An arginine on one of the target's helices lay at the heart of this site, flanked by a tyrosine and a stretch of small residues. The target was a Mor transcription activator domain-containing protein from Hymenobacter, possibly a single domain of it, and the binder was a nanobody. Structures and outcomes were both computed, with each mutation judged from a predicted interface and nothing measured.

Target: MKVIDILNQLDEKGQLVALYRSGCINVRTYAYRDVYLRWQTLRASMRYYEDNAGAVRQVAAEMEISVPSVYRAIAGMEKTTEA

Starting nanobody: QVQLVESGGGSVQAGGSLRLSCAASGYTLSDYVLGWFRQAPGKEREGVAALYPRAGGAYYADSVKGRFTVSLDNAKNTVYLQMNSLKPEDTALYYCAADDLGFRSDPGDDDYDYWGQGTQVTVSA

Predicted complex (target, then binder):
Amino acid sequence: MKVIDILNQLDEKGQLVALYRSGCINVRTYAYRDVYLRWQTLRASMRYYEDNAGAVRQVAAEMEISVPSVYRAIAGMEKTTEA
Amino acid sequence: QVQLVESGGGSVQAGGSLRLSCAASGYTLSDYVLGWFRQAPGKEREGVAALYPRAGGAYYADSVKGRFTVSLDNAKNTVYLQMNSLKPEDTALYYCAADDLGFRSDPGDDDYDYWGQGTQVTVSA
């Protein structure tokens, strides 16, 4: 199961924000989910579906973070773990 | 523990090309963030290129963009750095690196988990 799938399931149950507020999930993990979800939305569009680098640059500009940070957020959310 | 072994360094005249290789044993490189770094004498180590297999992208320092290409051969479990149009300023010890992405608390500390020993590239005028 991918990290993003686990986080999305927690969010659907209203548990993700509670884990963040309690300190069980750090601010970086919480924020990187938003980066990933925005990237995923852009990649589903006609403009970016074959332009991953363009989608990444757009997310970086929108969220005022570096392109490497966007790539690391995506790679982290795509990481498979046993759950 | 991941072991990374660089090869392909050497001497070349300005305008020439080299391909560096970095082979890994015991681990699948496509599960990692992969990087190439270089350090010239008297200078700080700098990032040259990064490959993000799970994110489907690559990133290049401005000084090498358009001249260098990073790639991964999954069958050989080897990451490459193709260096074209080499300049004397590219002379350095080149390292490959791999990072497991343990969700670090500070992305400004982009130290990689595993490093190779380095391979020398020398570009003469």

Numbering runs sequentially along each chain, without an antibody scheme. That arginine, target Arg72, met the binder's CDR1 and CDR3, while CDR2 lay around target Tyr71. Each trial was compared with the template, the best design up to that point.

## Trial 1: p.Gly56Glu, p.Gly57Ser

In CDR2, Gly56 hydrogen-bonded through its backbone to target Asn52, and Gly57 grazed Asn52 and Tyr71. With these mutations, predicted binding was far looser. No reliable pose emerged; the turn may need glycine's small size or flexibility.

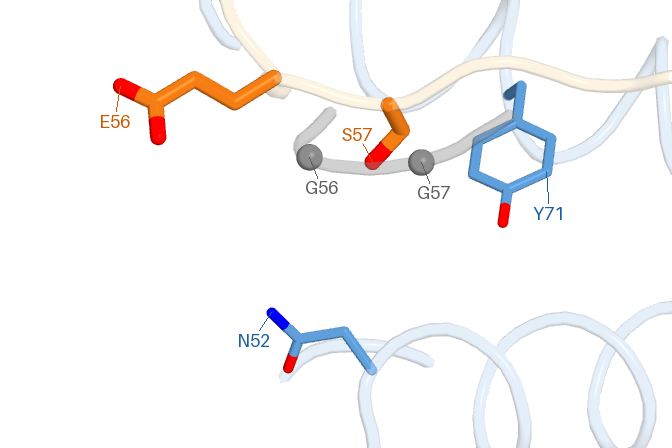
Mutations p.Gly56Glu and p.Gly57Ser near target Asn52 and Tyr71, with old side chains gray, new ones orange and target residues blue. Here and below, any dashes link polar atoms that lie close in one sampled model; the text goes by what most predictions agree on, which may be fewer bonds.

## Trial 2: p.Gly57Asp, p.Asp99Asn, p.Ser105Glu, p.Asp110Gly

Asp99 formed a salt bridge with target Arg72. Gly57 brushed target Asn52 and Tyr71, Ser105 brushed Arg28, and Asp110 had no steady partner. When these mutations were applied, modelled binding weakened sharply. The pose became uncertain, perhaps because neutral Asn99 could not keep the charge pair.

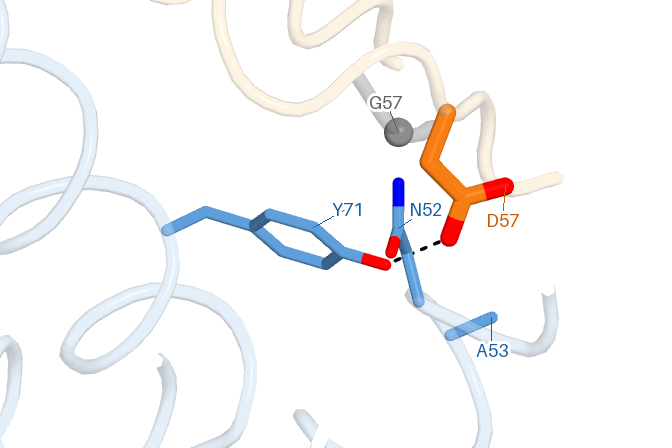
Mutation p.Gly57Asp near target Asn52, Ala53 and Tyr71.

## Trial 3: p.Tyr59Ile, p.Tyr112Asp

Tyr59 rested on target Val67 and Pro68, and Tyr112 just reached Arg72. All told, the variant was predicted to bind much more weakly. It could not be placed reliably. Branched isoleucine may be a poor substitute for a flat ring against proline, though either mutation could be responsible.

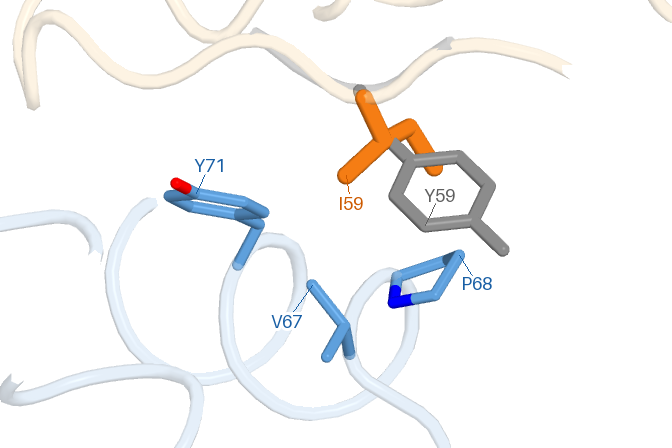
Mutation p.Tyr59Ile, laid onto the earlier pose, with target Val67, Pro68 and Tyr71.

## Trial 4: p.Val33Pro, p.Phe103Pro

Val33 in CDR1 leaned on target Arg72, and Phe103 in CDR3 on target Val3 and Gly76. Carrying both prolines, the binder was expected to bind far less readily. No trustworthy pose resulted. Proline restricts the backbone and lacks an amide hydrogen, so either loop may have been distorted.

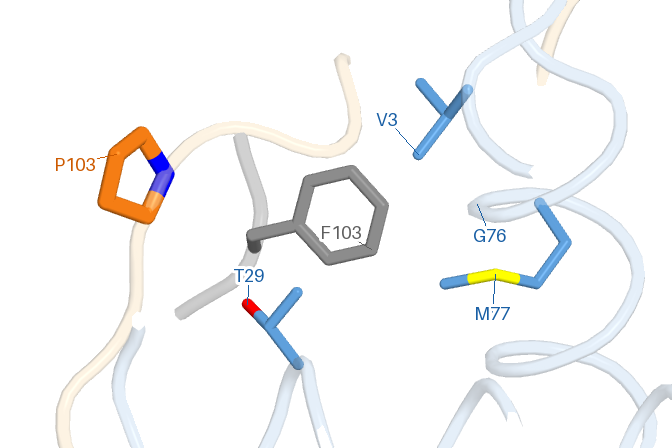
Mutation p.Phe103Pro with target Val3, Thr29, Gly76 and Met77.

## Trial 5: p.Leu101His, p.Arg104Trp, p.Asp106Asn, p.Tyr112Trp

Leu101 lay against target Arg72 and Ala75. Arg104 and Asp106 skimmed target Arg28, and Tyr112 skimmed Arg72. Adding these mutations made predicted binding much weaker. The bulky rings may have crowded CDR3, but without a dependable pose the cause stayed open.

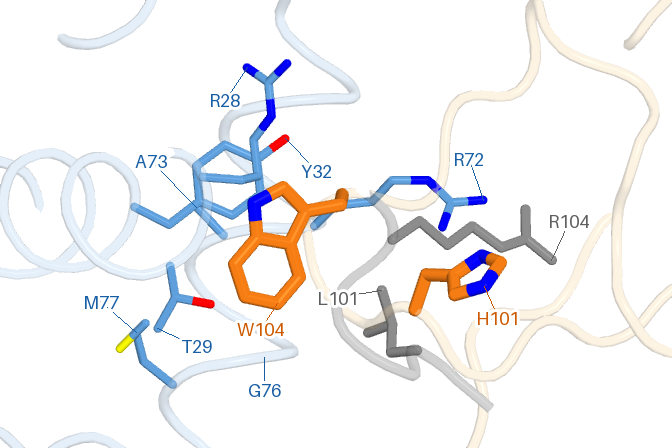
Mutations p.Leu101His and p.Arg104Trp, laid onto the earlier pose, with target residues including Arg28, Tyr32 and Arg72.

## Trial 6: p.Ala55Pro, p.Asp106Tyr

Ala55 nestled against target Tyr71 and Ile74, its backbone bonded to Asn52, while Asp106 hardly met Arg28. For this pair, computed binding was far looser. The placement was unreliable. Proline could have disrupted the CDR2 turn, although the two effects were not separated.

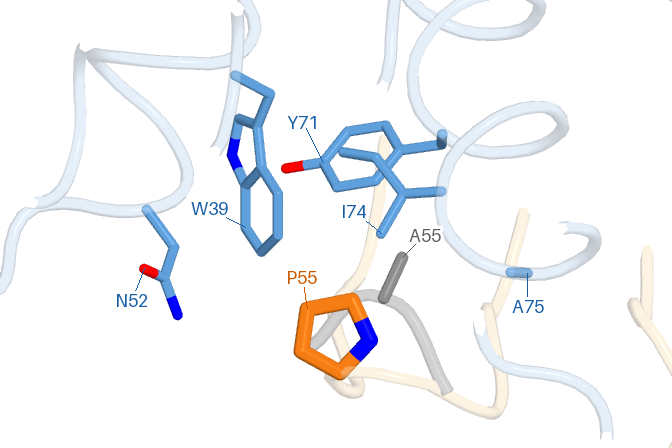
Mutation p.Ala55Pro with target Trp39, Asn52, Tyr71, Ile74 and Ala75.

## Trial 7: p.Val33Lys

Val33 offered a small hydrophobic surface to target Arg72. When lysine replaced it, predicted binding weakened greatly. No credible pose remained, plausibly because a long, positive side chain now faced the arginine.

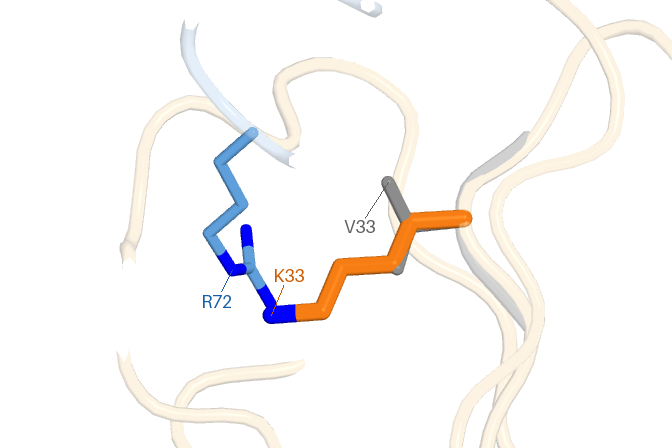
Mutation p.Val33Lys, laid onto the earlier pose, beside target Arg72.

## Trial 8: p.Tyr52Ser, p.Arg54Gln, p.Gly57Ser, p.Tyr59Phe

Binder Tyr52 contacted target Tyr71, and Arg54 stretched over target Ala75, Glu78 and Lys79. Gly57 grazed target Asn52 and Tyr71, and Tyr59 covered Val67 and Pro68. Overall, this variant was modelled as binding far more weakly. Its pose was unresolved. Losing the ring at 52 was one suspect, and replacing Gly57 another. The starting design remained the template.

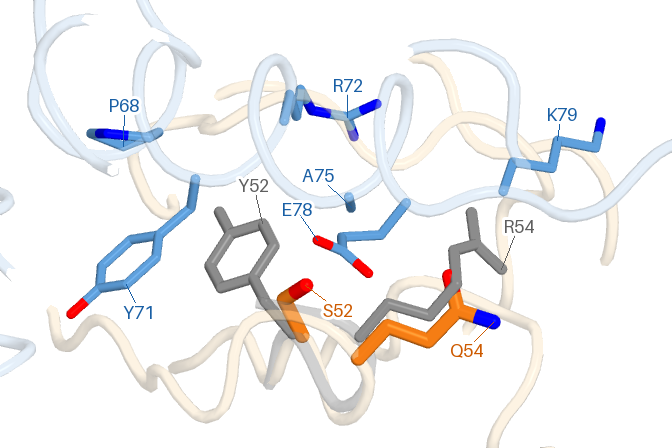
Mutations p.Arg54Gln and p.Tyr52Ser, laid onto the earlier pose, with target residues including Tyr71, Ala75 and Glu78.

## Trial 9: p.Leu101Asn

Leu101 sat against target Arg72 and Ala75. With asparagine there, the binder was predicted to bind more readily, and this became the template.

The Asn101 backbone hydrogen-bonded to Arg72. Binder Ala55 gained contact with target Ala75, and Phe103 with Tyr32, while Pro107 left Arg28. A compact polar residue probably let CDR3 settle better beside the arginine.

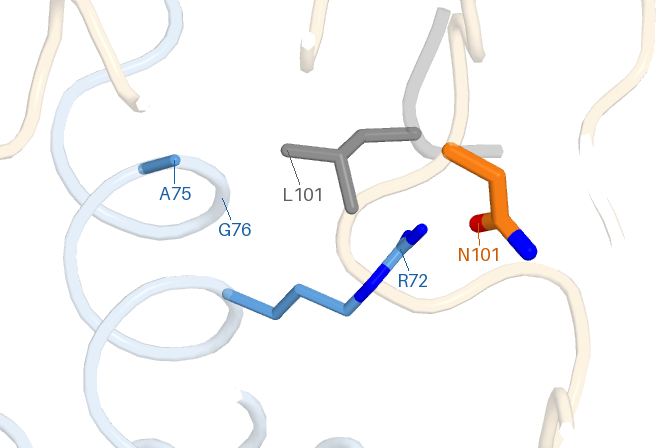
Mutation p.Leu101Asn with target Arg72, Ala75 and Gly76.

## Trial 10: p.Val33Ser, p.Asn101Trp

Both old residues met target Arg72, Val33 by packing and Asn101 through a backbone hydrogen bond. Adding these mutations made expected binding weaker, so the template stood.

Ser33 only grazed target Ala75, and Trp101 lay against Lys79. Giving up both arginine contacts was the likely cost.

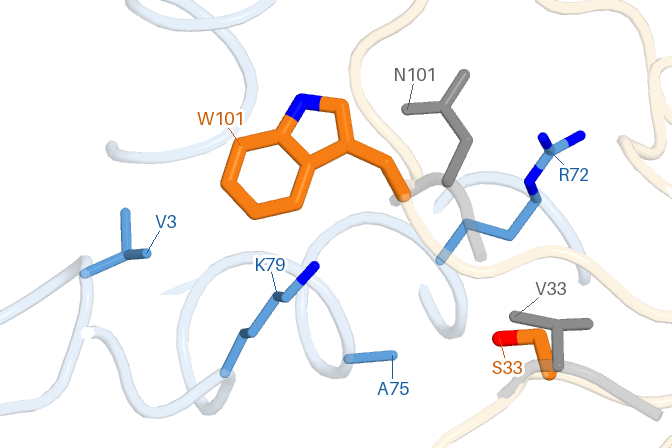
Mutations p.Asn101Trp and p.Val33Ser with target Val3, Arg72, Ala75 and Lys79.

## Trial 11: p.Gly102Asn, p.Ser105Asp

Gly102 lightly touched target Arg72 and Gly76, and Ser105 brushed Arg28. With this pair, predicted binding was tighter, and both mutations entered the template.

Asn102 had no steady partner, but Asp105 hydrogen-bonded to target Asn26 and, through its backbone, to Arg28. Binder Asn101 gained packing and hydrogen bonds with Arg72, including its backbone. The pair seemed to anchor CDR3 better, though neither was tested alone.

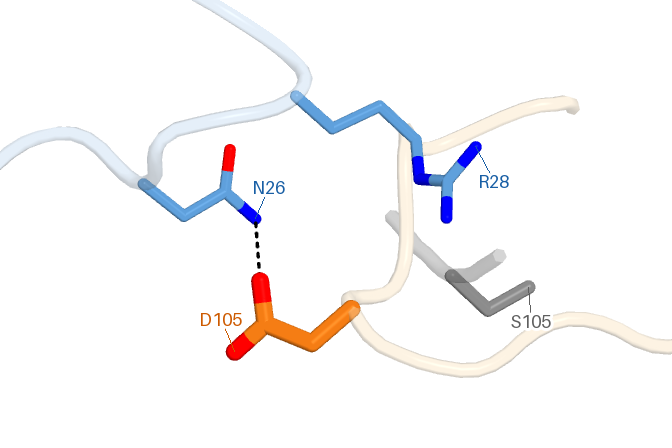
Mutation p.Ser105Asp, with the old binder laid onto the new pose, near target Asn26 and Arg28.

## Trial 12: p.Arg54Ala, p.Phe103Leu, p.Asp106Tyr, p.Asp113Gln

Arg54 bonded to the backbone of target Ala75 and lay along Ala75, Glu78 and Lys79. Phe103 made a backbone bond to target Asn26 and contacted Arg28, Thr29, Tyr32, Ala73, Gly76 and Met77. Neither aspartate had a steady partner. When these mutations were applied, modelled binding strengthened, and all were carried forward.

Ala54 kept only target Ala75, Leu103 kept Arg28, Tyr32 and Gly76, and Gln113 stayed free. Tyr106 spread across target Asn26, Val27 and Arg28, bonding to the Val27 backbone. Binder Pro107, Gly108 and Asp109 gained hydrogen bonds to target Arg28, Arg72 and Ser66, respectively. Binder Asp100 lost its salt bridge to Lys79, and Ala55 left Ala75.

The smaller leucine may have let the loop reseat around the tyrosine, but the credit belonged to the set. Tyr106 had also appeared in trial 6, which cast suspicion on that trial's proline.

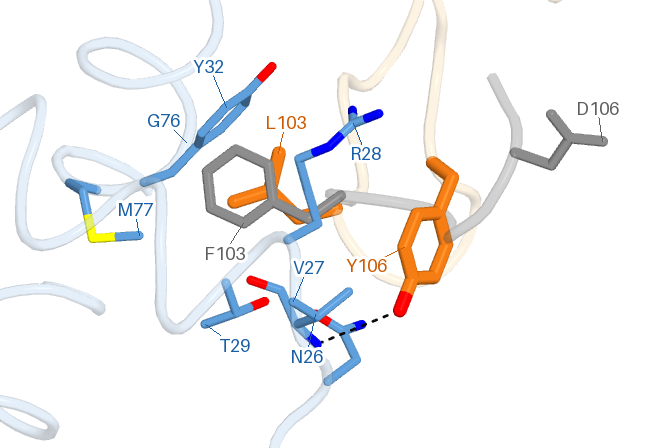
Mutations p.Phe103Leu and p.Asp106Tyr with target residues including Asn26, Val27, Arg28 and Tyr32.

## Trial 13: p.Ala54Ser, p.Ala58Thr, p.Asn101Leu, p.Asn102Asp

Ala54 rested on target Ala75, and Asn101 packed and hydrogen-bonded with Arg72. Ala58 skimmed target Tyr71, and Asn102 skimmed Lys79. All told, the variant was predicted to bind more weakly and was dropped.

Ser54 merely brushed target Ala75 and Glu78, while Thr58 and Asp102 stayed marginal. Leu101 turned to target Ala75 and bonded through its backbone to Lys79. Binder Leu103 lost Arg28, and Tyr106 lost Val27. As in trial 10, losing Asn101's hold on Arg72 probably mattered.

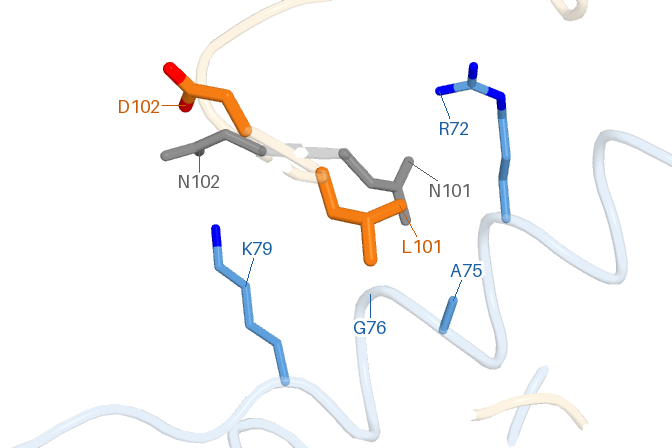
Mutations p.Asn101Leu and p.Asn102Asp with target Arg72, Ala75, Gly76 and Lys79.

## Trial 14: p.Ala58Val, p.Tyr59Phe

Ala58 scarcely reached target Tyr71, and Tyr59 covered Val67 and Pro68. Carrying both mutations, the binder was expected to bind about as before, and the template was kept.

Both positions retained their contacts, suggesting that the ring at 59 mattered more than its hydroxyl.

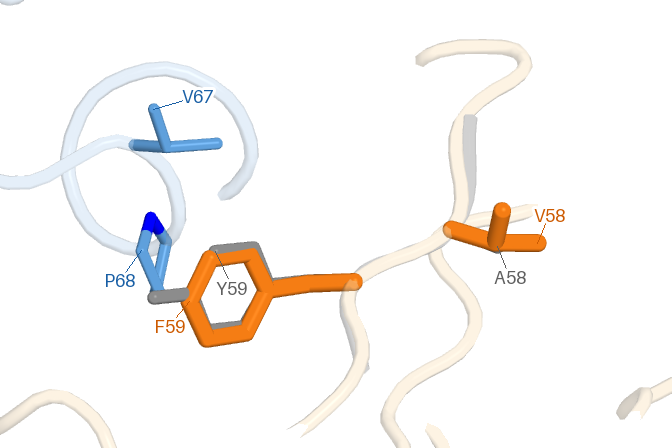
Mutations p.Tyr59Phe and p.Ala58Val with target Val67 and Pro68.

## Trial 15: p.Ala58Val, p.Tyr106Trp

Ala58 grazed target Tyr71, while Tyr106 lay across Asn26, Val27 and Arg28 and bonded to the Val27 backbone. Adding these mutations made predicted binding weaker, leaving the template unchanged.

Val58 stayed peripheral, but Trp106 shifted to target Arg28, Thr29 and Tyr32. Binder Leu103 lost Arg28, and Pro107 and Asp109 lost backbone bonds to Arg28 and Arg72, respectively. Since Val58 had seemed harmless in trial 14, the larger ring probably displaced the loop.

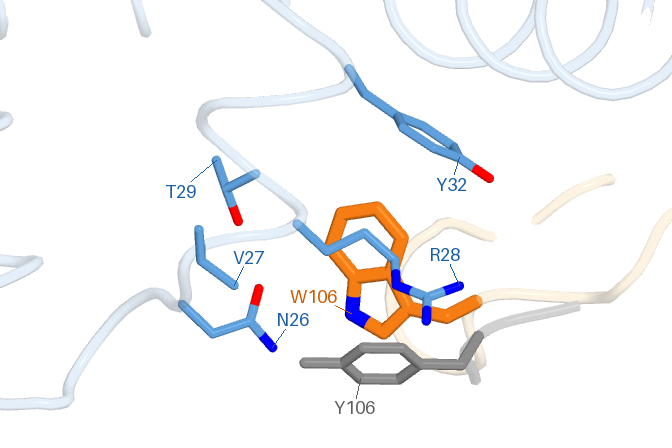
Mutation p.Tyr106Trp with target Asn26, Val27, Arg28, Thr29 and Tyr32.

## Trial 16: p.Tyr59Phe, p.Leu103His

Tyr59 rested on target Val67 and Pro68, and Leu103 on Arg28, Tyr32 and Gly76. For this pair, computed binding was looser, and neither mutation was kept.

Phe59 held its contacts, whereas His103 traded its packing for a backbone bond to target Arg28. Binder Asn102, Tyr106 and Pro107 gained contacts with target Lys79, Tyr32 and Arg72, respectively. However, Ala55 lost its bond to target Asn52, and Tyr106 lost Asn26 and its Val27 bond. Polar histidine probably suited this patch poorly.

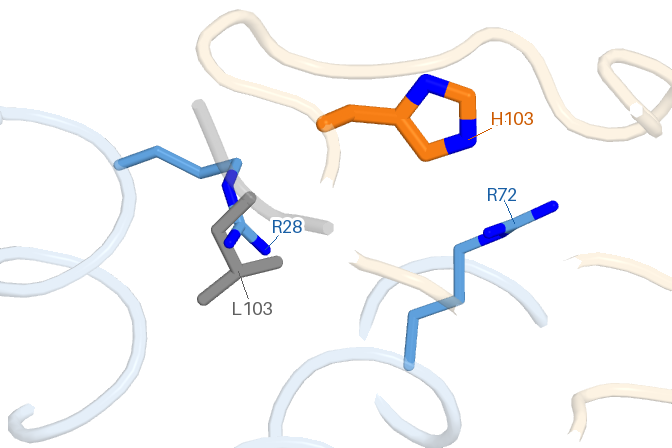
Mutation p.Leu103His, with the old binder laid onto the new pose, near target Arg28 and Arg72.

## What the predictions favored

The best design came from trial 12. It had a confidently modelled interface and was predicted to bind far better than the start, carrying p.Arg54Ala, p.Leu101Asn, p.Gly102Asn, p.Phe103Leu, p.Ser105Asp, p.Asp106Tyr and p.Asp113Gln.

Final nanobody: QVQLVESGGGSVQAGGSLRLSCAASGYTLSDYVLGWFRQAPGKEREGVAALYPAAGGAYYADSVKGRFTVSLDNAKNTVYLQMNSLKPEDTALYYCAADDNNLRDYPGDDDYQYWGQGTQVTVSA

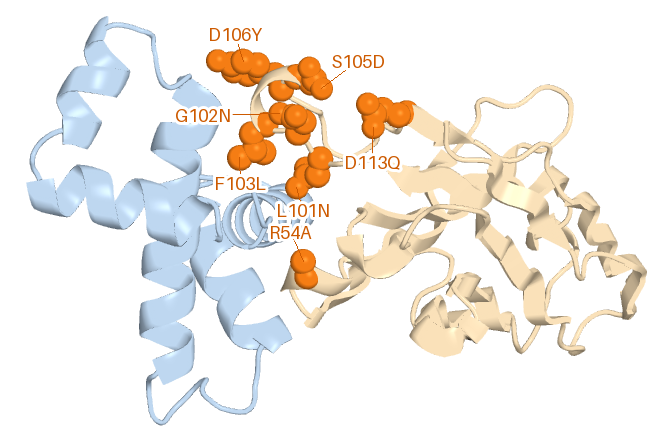
The final complex, with the target pale blue, the binder pale orange and side chains that differ from the start as orange spheres.

The predictions favored surrounding target Arg72 with binder Val33 for packing, Asp99 for a salt bridge, Asn101 for hydrogen bonds, and the backbone of residues 108, 109 and 111. Around target Arg28, they favored a hydrophobic leucine at 103 and a tyrosine at 106 that reached the Val27 backbone. Binder Asp109 added bonds to target Ser66 and Ser69.

In CDR2, the favored arrangement placed aromatic rings at 52 and 59 against target Val67, Pro68 and Tyr71, with small residues at 55 to 57 beside target Asn52.

The clearest thing to avoid was lysine at 33. On the less certain evidence of combined mutations, the predictions also disfavored proline at 33, 55 or 103, replacing the glycines at 56 and 57, bulky residues at 101, histidine at 103 and tryptophan at 106.